Target, anthranilate synthase (possibly one domain of it): MILLIDNYDSFSYNLFQLIGEINPDIMVYRNDKISIDEIRELNPEAIILSPGPGRCENAGICIDIVKEFYTEIPILGVCLGHQAICTAFGAKVSYAKRLMHGKSSRISLDADSIFEGLPNEITVGRYHSLSLLEDTLPEELKIISKSNDDGEVMAVKHNEFDVYGLQFHPESILTPDGLRIMENFLNKV
Binder, a nanobody, as it starts: QVQLVESGGGLVQAGGSLRLSCAASGYTFSIYVAGWFRQAPGKEREGVAAMVFENGRTLYADSVKGRFTISRDKGKNTVYLQMDSLKPEDTATYYCAALIEENEKHMRAHWGQGTQVTVSS

Where does the nanobody sit? It covers the target helix from Ser12 to Ile22 and the neighboring strand from Asp25 to Arg30. In the starting model, binder CDR3 runs beside that strand: Met107 and Ala109 pair backbone to backbone with target Val28 and Ile26, and Arg108 forms a salt bridge with target Asp25. Binder Leu99, Val33, Val52 and Leu59 lean on the helix side, around target Tyr13 and Phe16. Framework residues Phe37, Gly47 and Trp111 hold the far end, near target Gly20, Glu21 and Pro24. Residues are numbered sequentially along each chain, not by an antibody scheme.

How is each effect known? Nothing here was measured: the structures and the effects on binding are all computed by models. Each variant is compared with the running best, which at first is the starting design.

Problem: What happens with Y32L + V52I + K105Y, one swap in each CDR?
Solution: The variant is predicted to destabilize the complex severely, so the running best stays. Before the swaps, binder Tyr32 hydrogen-bonds to target Ser12, Val52 rests on target Tyr13, and Lys105 pairs with target Glu38. Afterwards the model cannot place the binder reliably, so no new contacts can be read. Losing the positive charge opposite Glu38 may contribute, but the three swaps cannot be separated.

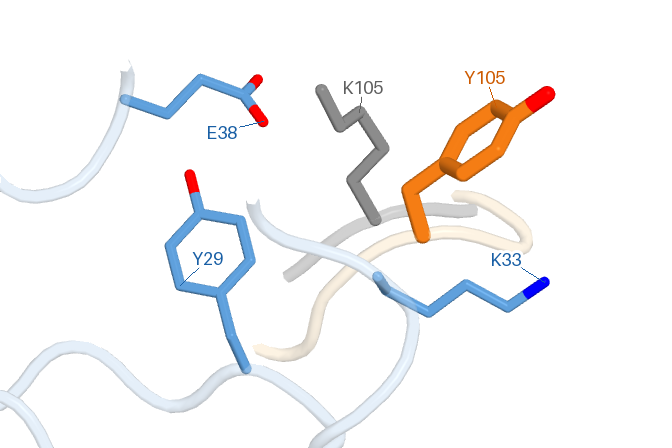
Close-up of K105Y, with the old side chain gray, the new one orange, and target Tyr29, Lys33 and Glu38 in blue. Each close-up shows one of several predicted models, with close polar atoms joined by dashes; the discussion ignores those that don't recur across predictions.

Problem: What do Y32T + M107Y + A109R do, one swap in CDR1 and two in CDR3?
Solution: Far less likely to bind, by the model; the starting design remains the running best. Binder Met107 and Ala109 both pair with the target strand through their backbones, and their side chains touch target Val28 and Phe16. Tyr32 supplies the bond to target Ser12. The variant has no dependable modelled position. Arginine is much bulkier than alanine and may not fit at 109, though the blame could lie with any of the three.

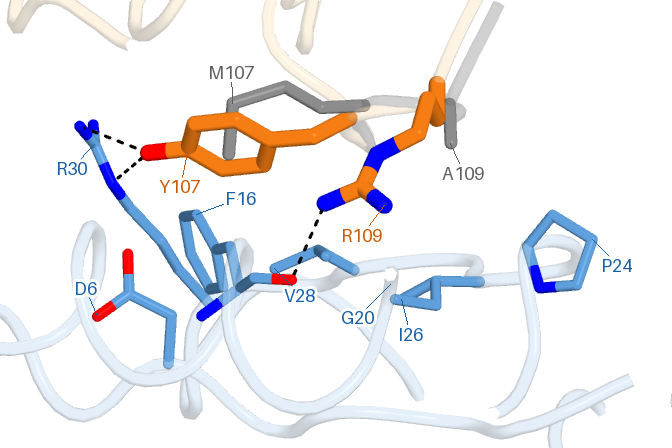
Close-up of M107Y and A109R, with target Asp6, Phe16, Gly20, Pro24, Ile26, Val28 and Arg30.

Problem: Does CDR2 accept V52I + T58V, two swaps toward greasier side chains?
Solution: The pair is predicted to impair binding, and the running best is kept. Ile52 still rests on target Tyr13, as Val52 does. Thr58 only grazes Tyr13, and Val58 makes no lasting contact. Elsewhere, binder Tyr32 loses its hydrogen bond to target Ser12 and Leu59 loses its contact with target Asn14. Those losses are consistent with the weaker prediction, but do not show which swap causes it.

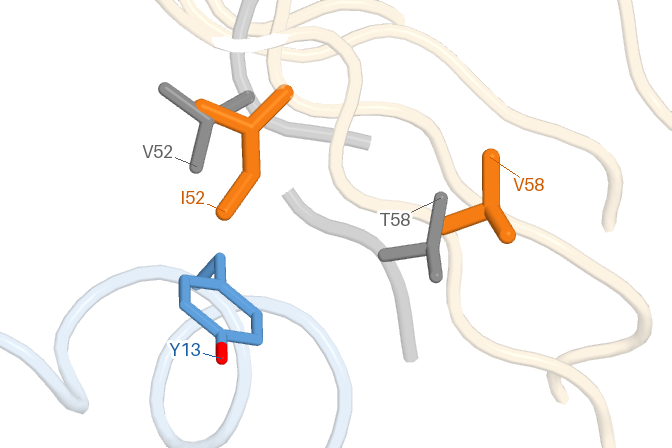
Close-up of V52I and T58V, with target Tyr13.

Problem: What follows from R57K + L59V in CDR2 together with L99P in CDR3?
Solution: This is predicted to be highly damaging, and the running best is unchanged. In it, the Arg57 side chain hydrogen-bonds to the backbone of target Ser10, Leu59 covers target Tyr13, Asn14 and Gln17, and Leu99 fills the space by target Phe16 and Val28. None of this can be followed into the variant, whose binding position is uncertain. Proline restricts the backbone and may disturb CDR3, but the other two swaps are not cleared.

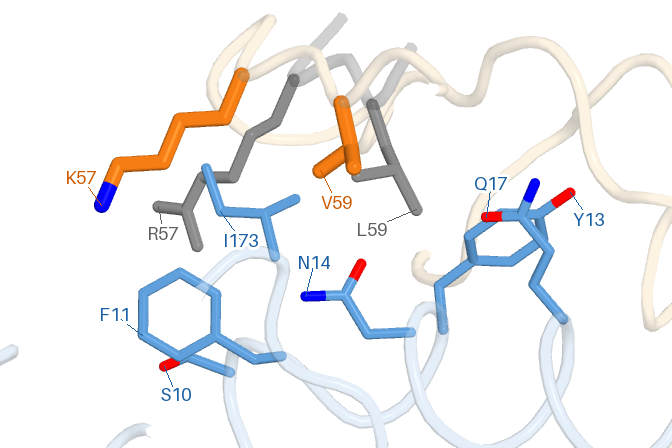
Close-up of L59V and R57K, with target Ser10, Phe11, Tyr13, Asn14, Gln17 and Ile173.

Problem: Can tyrosine replace the CDR3 arginine in R108Y?
Solution: By the model, this single swap greatly diminishes binding, and the running best stands. Arg108 forms a salt bridge with target Asp25 and lies along target Met27; with Tyr108 no trustworthy binding position emerges. The likely reason is charge, since tyrosine cannot replace arginine's positive partner for the aspartate.

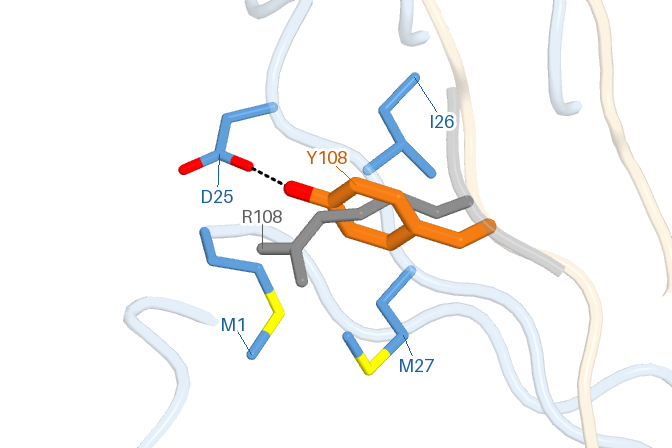
Close-up of R108Y, with target Met1, Asp25, Ile26 and Met27.

Problem: What does T58I do on its own, at the edge of CDR2?
Solution: It is predicted to diminish binding, though not drastically, and is not carried forward. Thr58 has only a glancing contact with target Tyr13, and Ile58 has none that lasts. So small a change does not really explain the drop.

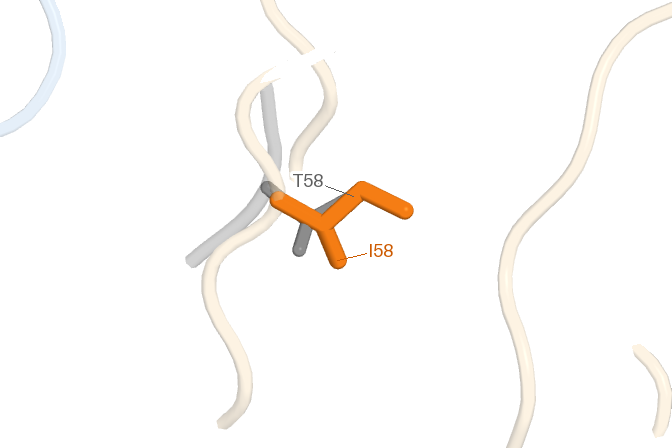
Close-up of T58I, with no target residue close enough to be drawn.

Problem: How does CDR3 respond to L99K + K105Q + H106Y?
Solution: The complex is predicted to be strongly destabilized, leaving the running best in place. Leu99 sits against target Phe16 and Val28, Lys105 pairs with target Glu38, and His106 lies on target Met27 and Tyr29. The model gives no reliable position for the altered loop. A charged lysine probably suits the greasy surroundings of Leu99 poorly, but the variant does not isolate that swap.

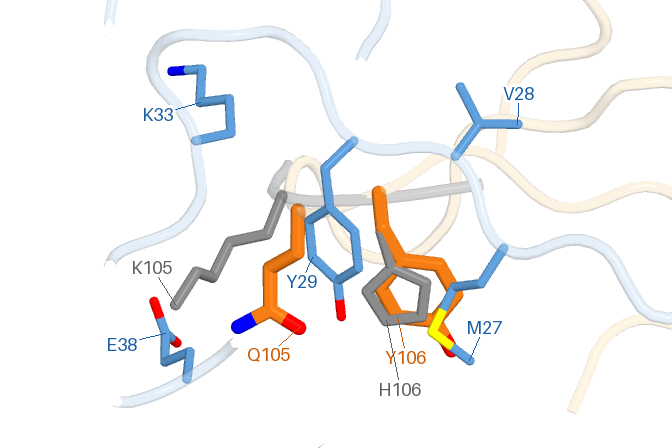
Close-up of H106Y and K105Q, with target Met27, Val28, Tyr29, Lys33 and Glu38.

Problem: What if Leu99 is simply trimmed, as in L99A?
Solution: The swap is predicted to be severely damaging, and the running best is retained. Leucine touches target Phe16 and Val28; once it is alanine, the binding position becomes unreliable. With nothing else altered, the effect belongs to this position, and the loss of greasy bulk is the probable cause.

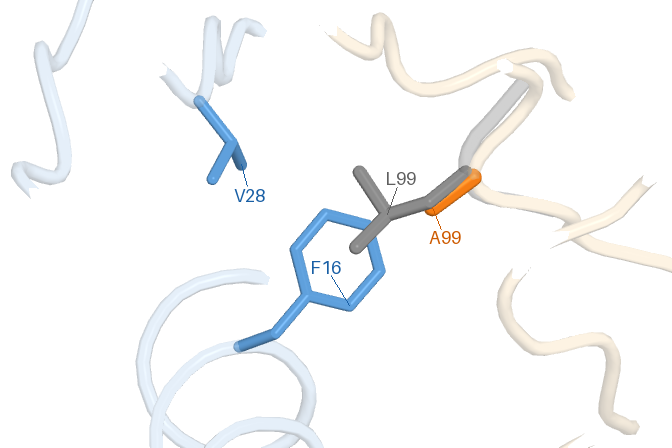
Close-up of L99A, with target Phe16 and Val28.

Problem: What does M107Y do alone, in the middle of CDR3?
Solution: It is predicted to boost binding, and becomes the new running best. Tyr107 keeps the backbone pairing with target Val28, although the side-chain contact that Met107 makes there is no longer seen. Binder Tyr32 gains contact with target Ser12. The preserved pairing shows why the swap can be accommodated; the contacts do not fully explain why it helps.

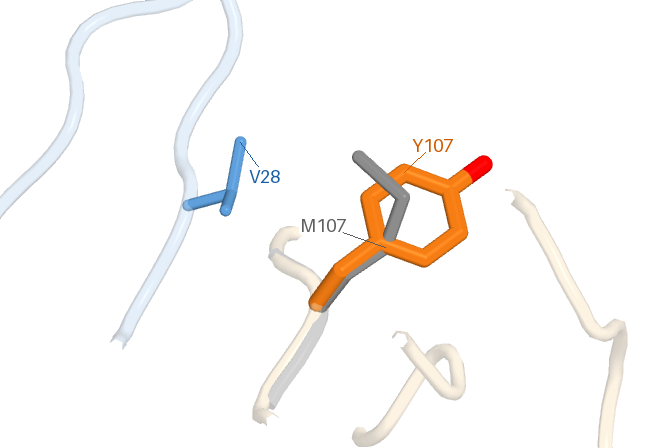
Close-up of M107Y, with target Val28.

Problem: With Tyr107 in place, what does R108Y do?
Solution: Binding is again predicted to fall sharply, so the running best keeps Arg108. The arginine still forms its salt bridge with target Asp25, and the tyrosine variant again lacks a dependable position. Loss of the charge pair remains the plausible reason.

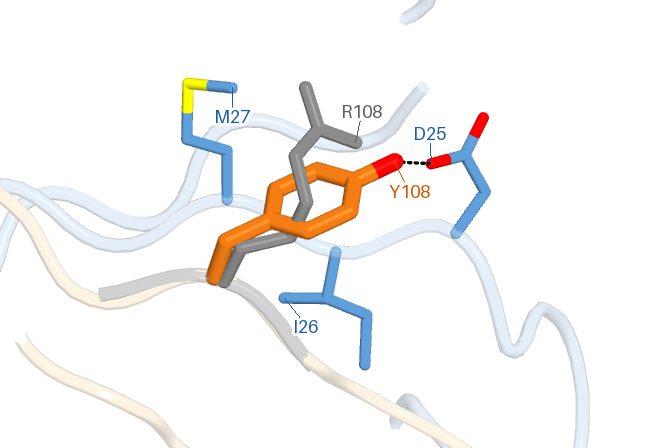
Close-up of R108Y, with target Asp25, Ile26 and Met27.

Problem: Does H106Y matter when it is the only swap?
Solution: It is predicted to be tolerated, with essentially no change, and is not carried forward. His106 lies against target Met27 and Tyr29 and hydrogen-bonds to Tyr29. Tyr106 keeps the contacts but not the hydrogen bond, while binder Tyr107 gains contact with target Val28. Both side chains are aromatic, which may be why they are nearly interchangeable.

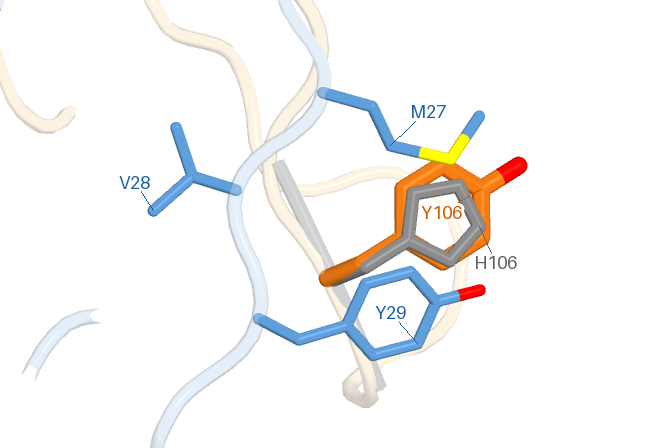
Close-up of H106Y, with target Met27, Val28 and Tyr29.

Problem: What do V33I in CDR1 + A109S in CDR3 do together?
Solution: The pair is predicted to be advantageous, and both swaps enter the running best. Ile33 keeps Val33's contacts with target Tyr13 and Phe16 and adds Ser12. Ser109 keeps the backbone pairing with target Ile26, and its side chain hydrogen-bonds to the backbones of Pro24 and Ile26; alanine's contact with Phe16 goes. Binder Phe37 now reaches Phe16, while Tyr32 loses its packing against Ser12. Extra reach at 33 and a hydroxyl at 109 may both help, but their shares are unknown.

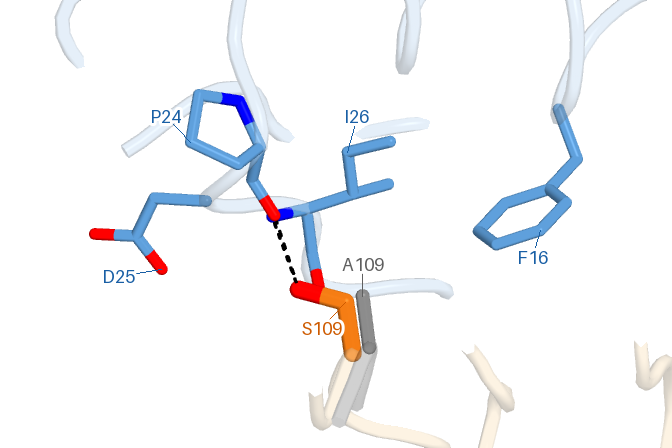
Close-up of A109S, with target Phe16, Pro24, Asp25 and Ile26.

Problem: Does CDR1 need the tyrosine hydroxyl, as tested by Y32F?
Solution: The swap is predicted to be neutral, so the running best keeps Tyr32. There, Tyr32 hydrogen-bonds to target Asp6 and Ser12. Phe32 loses both bonds and only brushes Asp6, Ser12 and Arg30. The retained aromatic ring may be enough here.

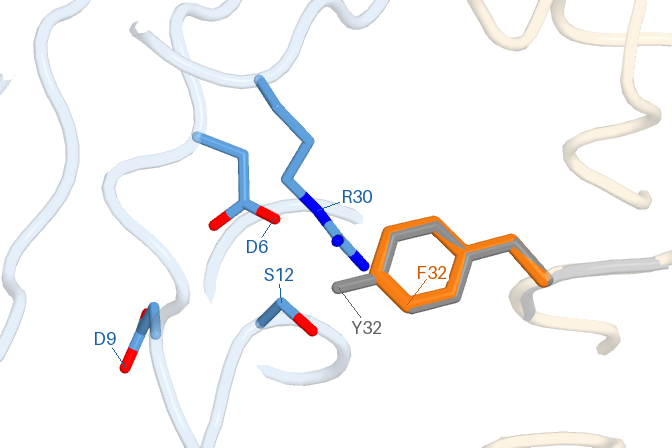
Close-up of Y32F, with target Asp6, Asp9, Ser12 and Arg30.

Problem: What comes of F53W + R57G in CDR2?
Solution: The variant is less likely to bind, by the model, and is set aside. Neither Phe53 nor Trp53 holds a lasting target contact. Arg57 now only skims target Ser10 and Tyr13, and Gly57 only Tyr13. Binder Tyr32 loses its bond to Asp6 but gains contact with Ser12, and Arg45 gains contact with Pro24. This mixture does not clearly account for the result.

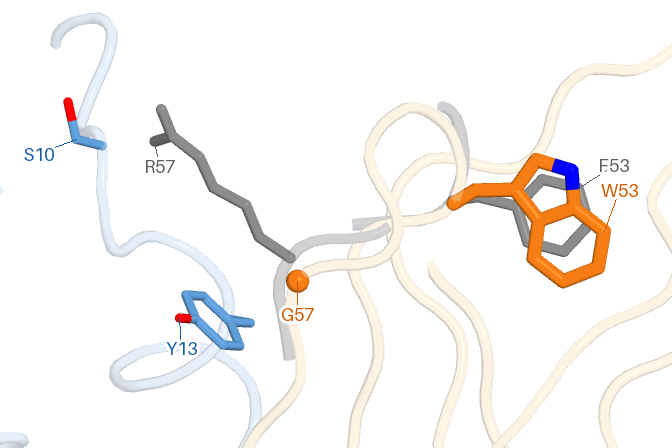
Close-up of R57G and F53W, with target Ser10 and Tyr13.

Problem: And V52N + F53W + R57G, the same pair with a polar residue at 52?
Solution: The trio is predicted to improve binding, and becomes the running best. Asn52 rests on target Tyr13 just as Val52 does, and positions 53 and 57 behave as in the previous variant. Since that pair alone is predicted to impair binding, V52N makes the difference in its company. What it does by itself is untested, and the contacts do not reveal why it helps.

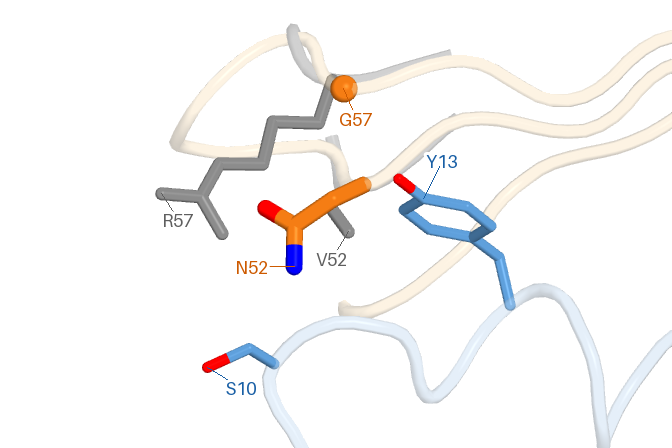
Close-up of V52N and R57G, with target Ser10 and Tyr13.

The overall best is this last variant, carrying V33I, V52N, F53W, R57G, M107Y and A109S, and predicted to bind far better than the starting design: QVQLVESGGGLVQAGGSLRLSCAASGYTFSIYIAGWFRQAPGKEREGVAAMNWENGGTLYADSVKGRFTISRDKGKNTVYLQMDSLKPEDTATYYCAALIEENEKHYRSHWGQGTQVTVSS

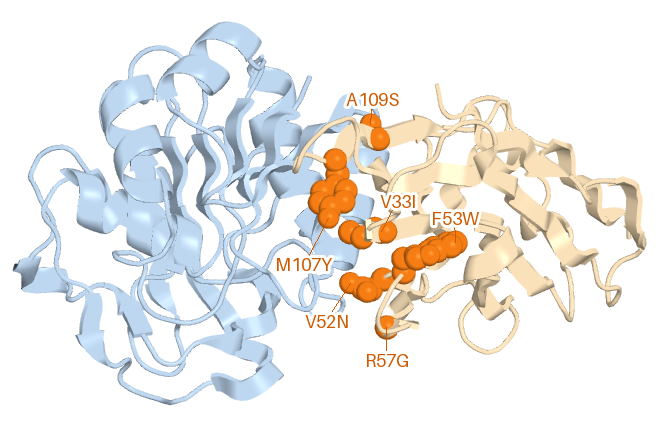
The whole final complex, target pale blue and binder pale orange, with the side chains that differ from the start as orange spheres.

What does this target want from a binder? The predictions favor a CDR3 that pairs with the strand through its backbone at 107 and 109, with tyrosine at 107. Position 108 needs arginine opposite target Asp25: tyrosine fails there in both backgrounds. Position 99 needs greasy bulk against target Phe16 and Val28; alanine fails alone, and lysine and proline fail in company. At 106, histidine and tyrosine serve about equally.

On the helix side, an aromatic residue suits 32, where phenylalanine matches tyrosine; leucine and threonine appear only in failed combinations. Isoleucine at 33 and serine at 109 are favored as a pair, while arginine at 109 is suspect but not isolated. In CDR2, asparagine at 52 is favored alongside Trp53 and Gly57, and threonine at 58 is best left alone, since isoleucine is predicted to hurt. Leu59 covers much of the helix, and Lys105 starts out paired with target Glu38, but both were changed only in company, so their own importance stays open.